An alanine at the start of a helix stands out in this site on the general secretion pathway protein GspF from Gammaproteobacteria, offering a nanobody both its methyl group and its backbone. Every structure here is predicted, and every outcome reflects a computed assessment of the interface rather than a binding measurement.

The target: MYSVQPKTAEEYVRLVEQALIEIDELRACFEFDMEDAGGQLGYLEPLEQGLKELRASMADGSYHFENRDLAFMEIANKYKSQLPFAHLLAVINHTHRNGLAVDEA

The starting nanobody, numbered sequentially along its chain: QVQLVESGGGLVQAGGSLRLSCAASGSIPSDNLMGWYRQAPGKQRELVAAIFRDGLPNYADSVKGRFTISRDNAKNTVYLQMNSLKPGDTAVYYCNLIQFRRTSTTQYWGQGTQVTVSS

Computed backbone of the complex, before any changes:
Amino acid sequence: MYSVQPKTAEEYVRLVEQALIEIDELRACFEFDMEDAGGQLGYLEPLEQGLKELRASMADGSYHFENRDLAFMEIANKYKSQLPFAHLLAVINHTHRNGLAVDEA
Amino acid sequence: QVQLVESGGGLVQAGGSLRLSCAASGSIPSDNLMGWYRQAPGKQRELVAAIFRDGLPNYADSVKGRFTISRDNAKNTVYLQMNSLKPGDTAVYYCNLIQFRRTSTTQYWGQGTQVTVSS
Repeated sequence: MYSVQPKTAEEYVRLVEQALIEIDELRACFEFDMEDAGGQLGYLEPLEQGLKELRASMADGSYHFENRDLAFMEIANKYKSQLPFAHLLAVINHTHRNGLAVDEA
Repeated sequence: QVQLVESGGGLVQAGGSLRLSCAASGSIPSDNLMGWYRQAPGKQRELVAAIFRDGLPNYADSVKGRFTISRDNAKNTVYLQMNSLKPGDTAVYYCNLIQFRRTSTTQYWGQGTQVTVSS
């Protein structure tokens, strides 16, 4: 279920990893159908790189939340109709803009 | 506040192994990432490996398959098993803990431990 906003950094990273898995699965679908991934799925490369950079930044301590869309969201929005996991990317971006869903008393 | 104390560094021949340990003490935050960074002379400090409390790890490409990170939450200790060491692994290794809050992070660093790999 991708609609739940993460409460911890660990949950957030797991969403990012899940998005990377979804990209791999989408590529595998095209290879199975014998379509050339290079021309039709070229947009996945910068999307994948952006997600990898996000994960790396959380691991190396350089990540910060910001009320601004993640850079890869431009690509995600442009190709939304081709992305079966677009909602997952939206949750990741919402968390970036709004922070972790910690409970406050 | 968190204090980090590294141990296990030293001199080893190429192909050898070392195990680093880092004990955290003080007020250990519940949402944290522990890890190891290294810095060789004239180079920037770089991430080697990091691990969340549930055991989810992350590795630099240069150490994948050779290094293994693990943690013991009861002891608040993180370990780095370094196998198949190469002269290029020579560096000061620093323990790190990142505390995550709603919209911010705080980092804590150890003093560092020297690892030297001779050819």

That alanine is target A9. Binder D31 hydrogen-bonds to its backbone, while binder F52 and F100 rest against it. Elsewhere, CDR2 and the framework meet target R55, A59 and D60, and CDR3 reaches the loop around target L100. Each mutant is made from the incumbent, the best design so far, and all changes are in the binder.

What happens when L56W in CDR2 is combined with R102M in CDR3? The mutant ranks far lower. L56 only grazes target V13 and E17, but R102 hydrogen-bonds to the backbone of target N98 and L100 and forms a salt bridge with E104. Methionine lacks arginine's charge and side-chain donors, which may explain the drop, although the bulky tryptophan could contribute. The mutant has no reliable pose to settle the matter.

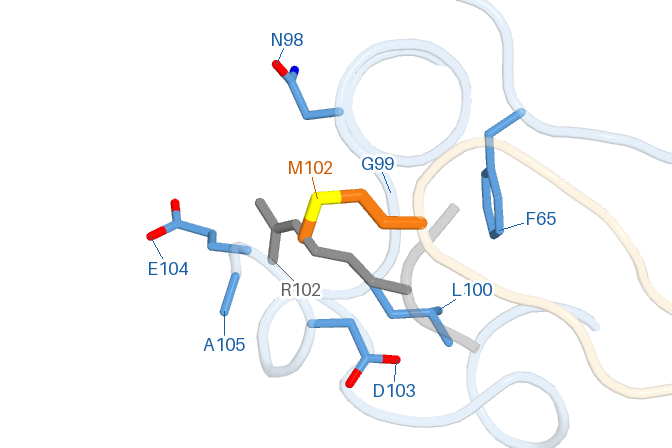
R102M near target N98, L100 and E104, with the old side chain gray, the new one orange and target residues blue. Dashes in these pictures mark polar contacts in a single prediction; the text counts only contacts that most of the models share.

How do N58D in CDR2 and I98F in CDR3 fare? Together they rank far lower, and the binder cannot be placed with confidence. N58 hydrogen-bonds to target R55 and rests on A59, while I98 skims target M58 and G61. Aspartate might seem suited to a nearby arginine, but either it fits poorly or the larger phenylalanine outweighs any benefit.

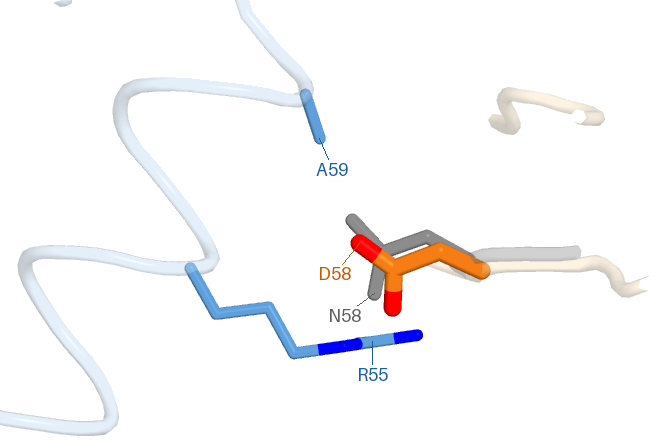
N58D, laid onto the earlier design's pose, beside target R55 and A59.

What about N58K with F100M in CDR3? This pair also ranks far lower, with its placement uncertain. Lysine would bring a positive charge toward target R55, and methionine would remove the aromatic ring lying against target A9. Either could be responsible.

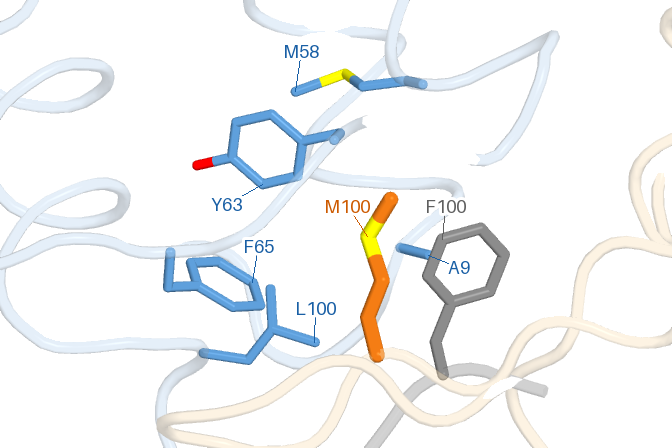
F100M among target A9, M58, Y63, F65 and L100.

Where does D31E, in CDR1, rank? Far lower than the incumbent, and no convincing complex emerges. D31 fits against target T8 and hydrogen-bonds to the backbone of A9. Glutamate keeps the charge but adds a methylene group, suggesting that reach matters at the start of this helix.

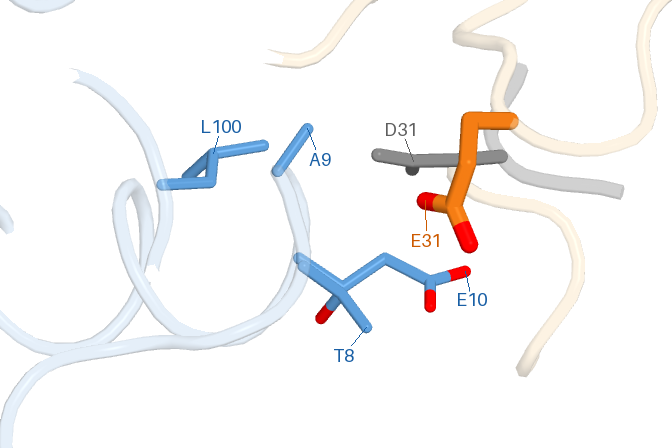
D31E beside target T8, A9 and E10.

And D31N, at the same position? It ranks higher and becomes the incumbent. Asparagine is close to aspartate in size and keeps both the packing on target T8 and the bond to the A9 backbone. Binder L56 also comes to rest on target R14. Removing a negative charge near target E10 may help, though the contacts at position 31 do not themselves explain the gain.

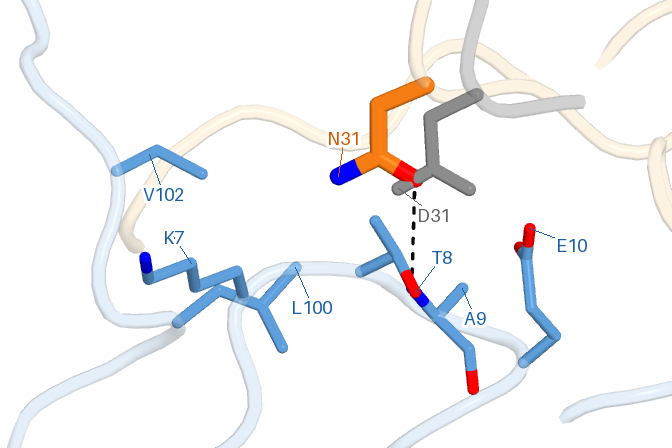
D31N with target K7, T8, A9 and E10.

What follows from A50Y in CDR2 and T103V in CDR3? The ranking falls far lower, without a dependable pose. A50 sits just within reach of target A59, and T103 brushes target F65, N98, G99 and E104. Light contact need not mean spare room, so tyrosine may crowd the interface, but its effect cannot be separated from the loss of threonine's hydroxyl.

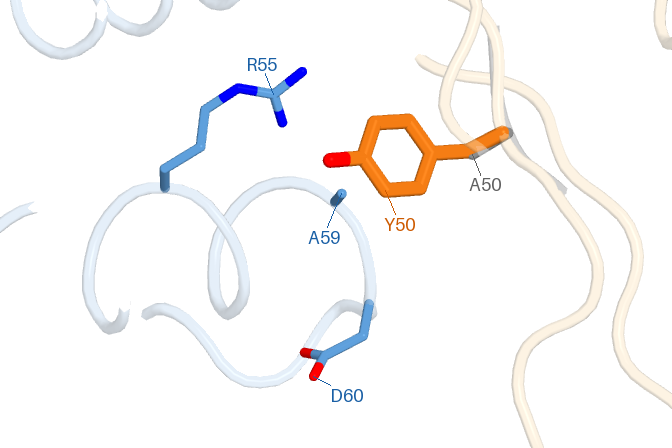
A50Y, laid onto the earlier design's pose, near target R55, A59 and D60.

How does a mutant with F52S and N58L, both in CDR2, compare? It lands far lower, and its position on the target is unresolved. F52 spreads across target A9, E10 and V13, a helix surface that serine is too small to cover. That loss is a plausible cause, though leucine also replaces a polar residue lying on target A59.

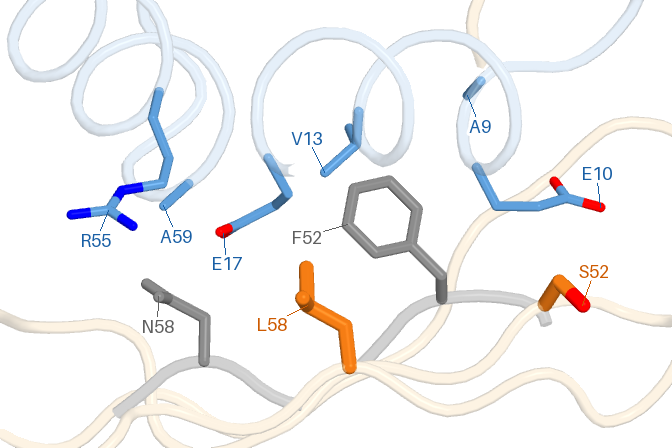
F52S and N58L with target A9, E10, V13, R55 and A59.

What does T103R do in CDR3? The mutant ranks about level, so the incumbent keeps threonine. In place of threonine's glancing contacts, arginine hydrogen-bonds to the backbone of target R97 and leans on N98. The cost of ordering a long, flexible side chain may offset what it adds.

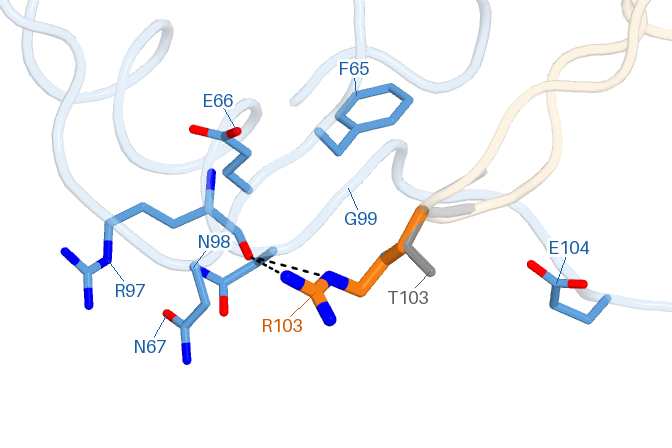
T103R near target F65, R97 and N98.

Where does N31H leave the design? Far lower, with no trustworthy placement. Histidine can form hydrogen bonds, but its ring may not fit where asparagine meets target T8 and the A9 backbone. Taken with the glutamate result, this points to a need for a short polar side chain at this CDR1 position.

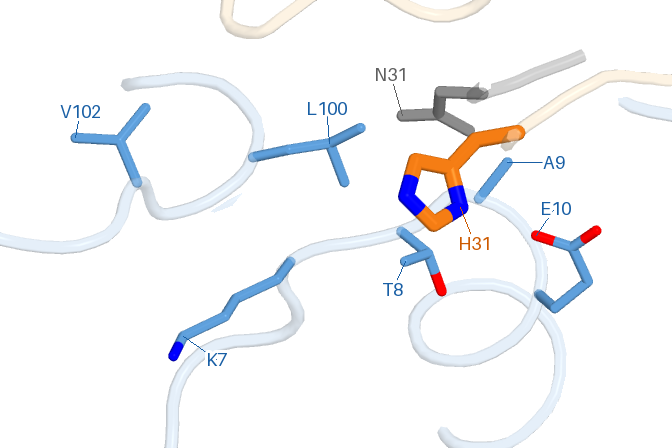
N31H beside target T8, A9 and E10.

What comes of pairing N58Y in CDR2 with R102K in CDR3? The mutant ranks far higher, and both changes are carried forward. In the outgoing incumbent, N58 rests only on target A59, whereas tyrosine stretches across R55, A56 and A59. Lysine preserves arginine's backbone pairing with target L100 and its packing on V102 and E104. It adds contact with target G99, another hydrogen bond to the L100 backbone and a bond from its own backbone to E104. A broad ring seems to suit the helix and a slimmer cation the loop, but neither change can claim the gain alone.

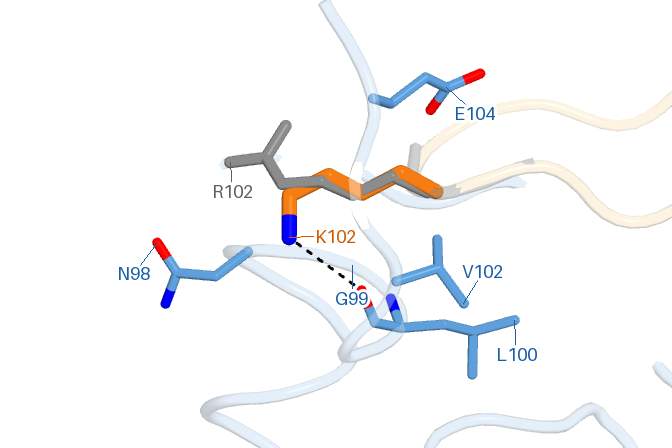
R102K against target G99, L100, V102 and E104.

How do the CDR3 changes S104I and Q107N turn out? They rank far lower. Isoleucine, like serine, hardly reaches target F65. Q107 hydrogen-bonds to the backbone of target G61, and the shorter asparagine loses that bond. Binder Y37 and I98 gain contacts with G61, yet these apparently fail to make up for the lost bond or for any cost of the isoleucine.

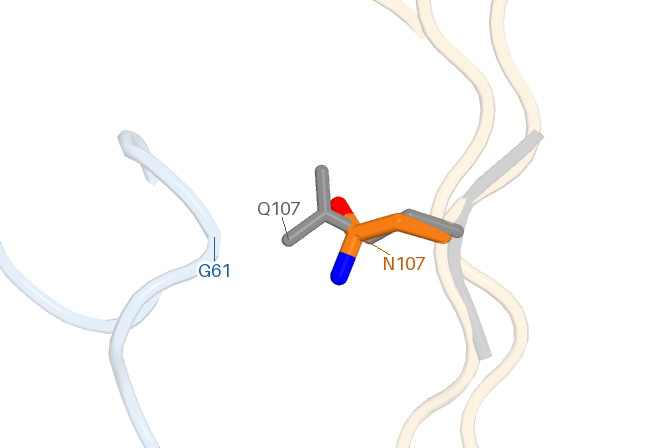
Q107N next to target G61.

What is the effect of L56K in CDR2? The mutant ranks lower. Leucine lies against target R14, while lysine forms a salt bridge with target E17 but puts its positive charge close to R14. Binder Y58 also loses its packing on target R55. Repulsion and lost packing probably outweigh the new ion pair.

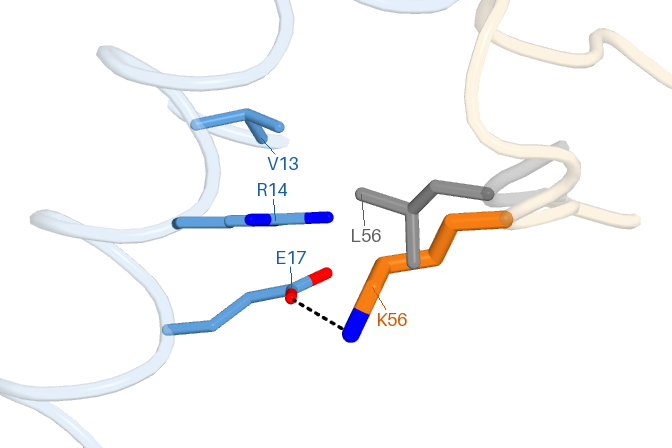
L56K among target V13, R14 and E17.

How does F52L in CDR2 do alongside F100Y in CDR3? The combination ranks far lower. Leucine still meets target E10 and V13 but gives up A9. Tyrosine keeps position 100 on target A9, adding contact with F65 and a hydrogen bond to the M58 backbone. Losing the ring at 52 may be costly, as the serine mutant also suggests, or the new hydroxyl may be awkward to bury.

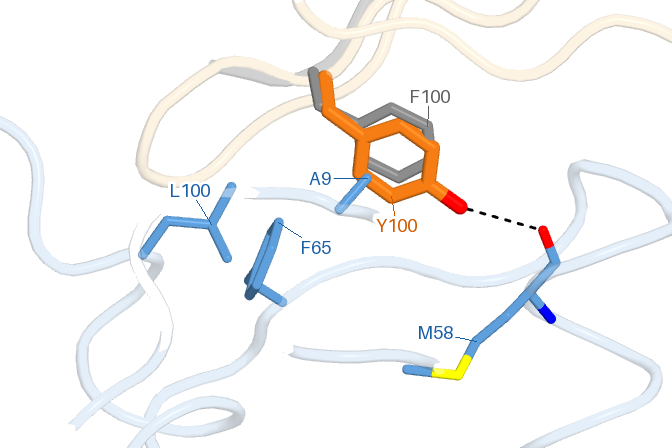
F100Y with target A9, M58, F65 and L100.

What does I98V, in CDR3, bring? A far lower ranking. Isoleucine lightly touches target M58, A59 and G61, while valine grazes only G61, and binder L56 gains packing on target V13. Such small differences do not explain so large a drop, although isoleucine may fill space that valine leaves empty.

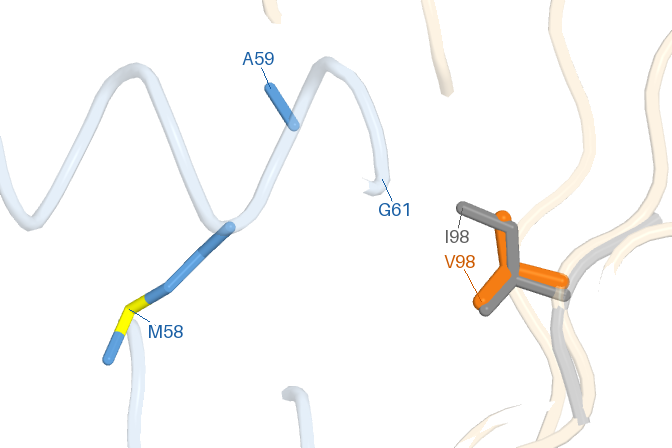
I98V near target M58, A59 and G61.

What if N31D in CDR1 accompanies D54E in CDR2? This mutant ranks higher and takes over as the incumbent. The restored aspartate keeps its hold on target T8 and the A9 backbone and now also packs against A9. At position 54, glutamate gives up the salt bridge with target R14 but stays against E10. The backbone of binder E54, G55 and L56 now hydrogen-bonds to target E10, and L56 rests against it too. Since asparagine outranks aspartate at 31 in the earlier comparison, this CDR2 arrangement may supply the gain, but D54E is not tested alone.

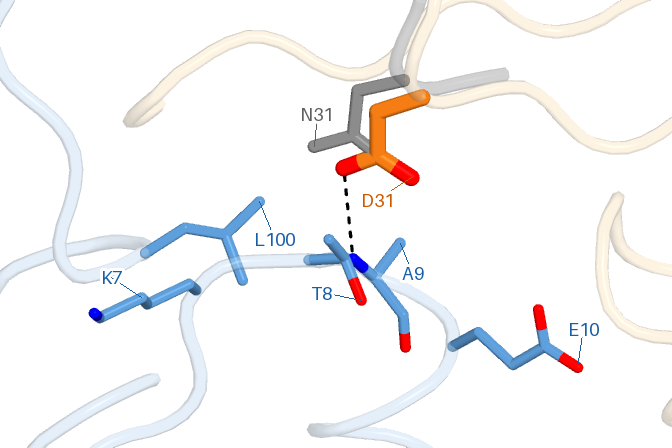
N31D beside target K7, T8, A9 and E10.

How does R53S in CDR2 compare? It ranks lower, so arginine stays. Both side chains make only marginal contact with target E10, leaving the cause unclear. Arginine might offer a longer-range attraction to that glutamate or help shape the loop.

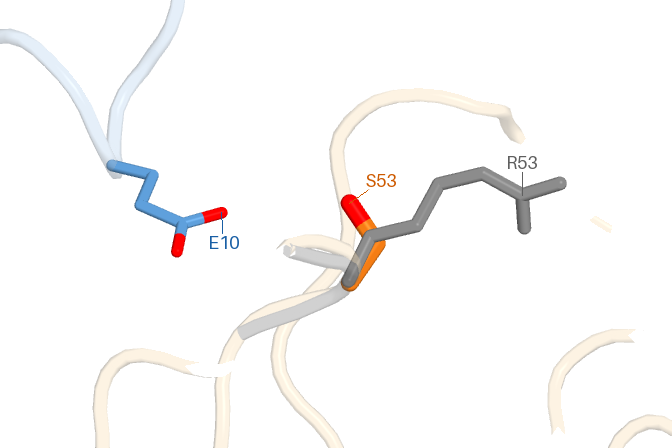
R53S near target E10.

The best design overall carries D54E, N58Y and R102K, with position 31 back at aspartate. It ranks far higher than the start, and its interface is predicted with confidence.

Its sequence: QVQLVESGGGLVQAGGSLRLSCAASGSIPSDNLMGWYRQAPGKQRELVAAIFREGLPYYADSVKGRFTISRDNAKNTVYLQMNSLKPGDTAVYYCNLIQFRKTSTTQYWGQGTQVTVSS

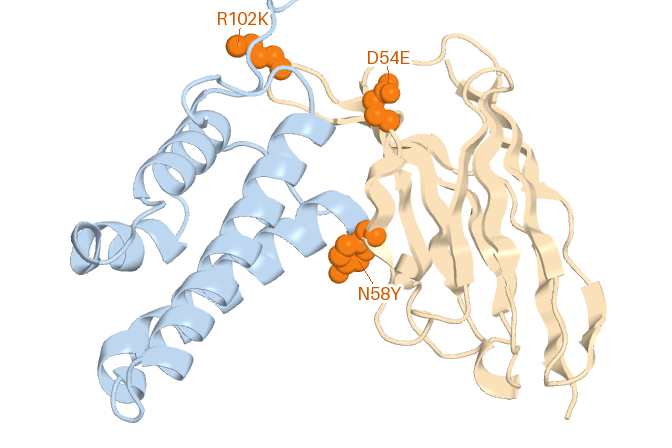
The whole final complex, with the target pale blue, the binder pale orange and side chains that differ from the start as orange spheres.

Against this target, the predictions favor a short polar side chain, aspartate or asparagine, at binder position 31 to meet the backbone of target A9. They favor keeping binder F52 and F100 around that alanine, with E54 and L56 in a CDR2 loop whose backbone engages target E10. Tyrosine at 58 and lysine at 102 are favored as a pair, the ring covering target R55, A56 and A59 and the lysine following the loop around target L100. Binder I98 and Q107 are best retained near target G61, while binder L33, Y37 and L47 support the interface at target A59 and D60 but remain untested.

The predictions disfavor larger side chains at 31, lysine at 56 beside target R14, serine at 53 and even a small trim at 98. Paired changes also caution against bulk at 50 and against losing the ring at 52 or the charge at 102. Close fit appears to matter more for predicted binding here than simply adding a hydrogen bond or salt bridge.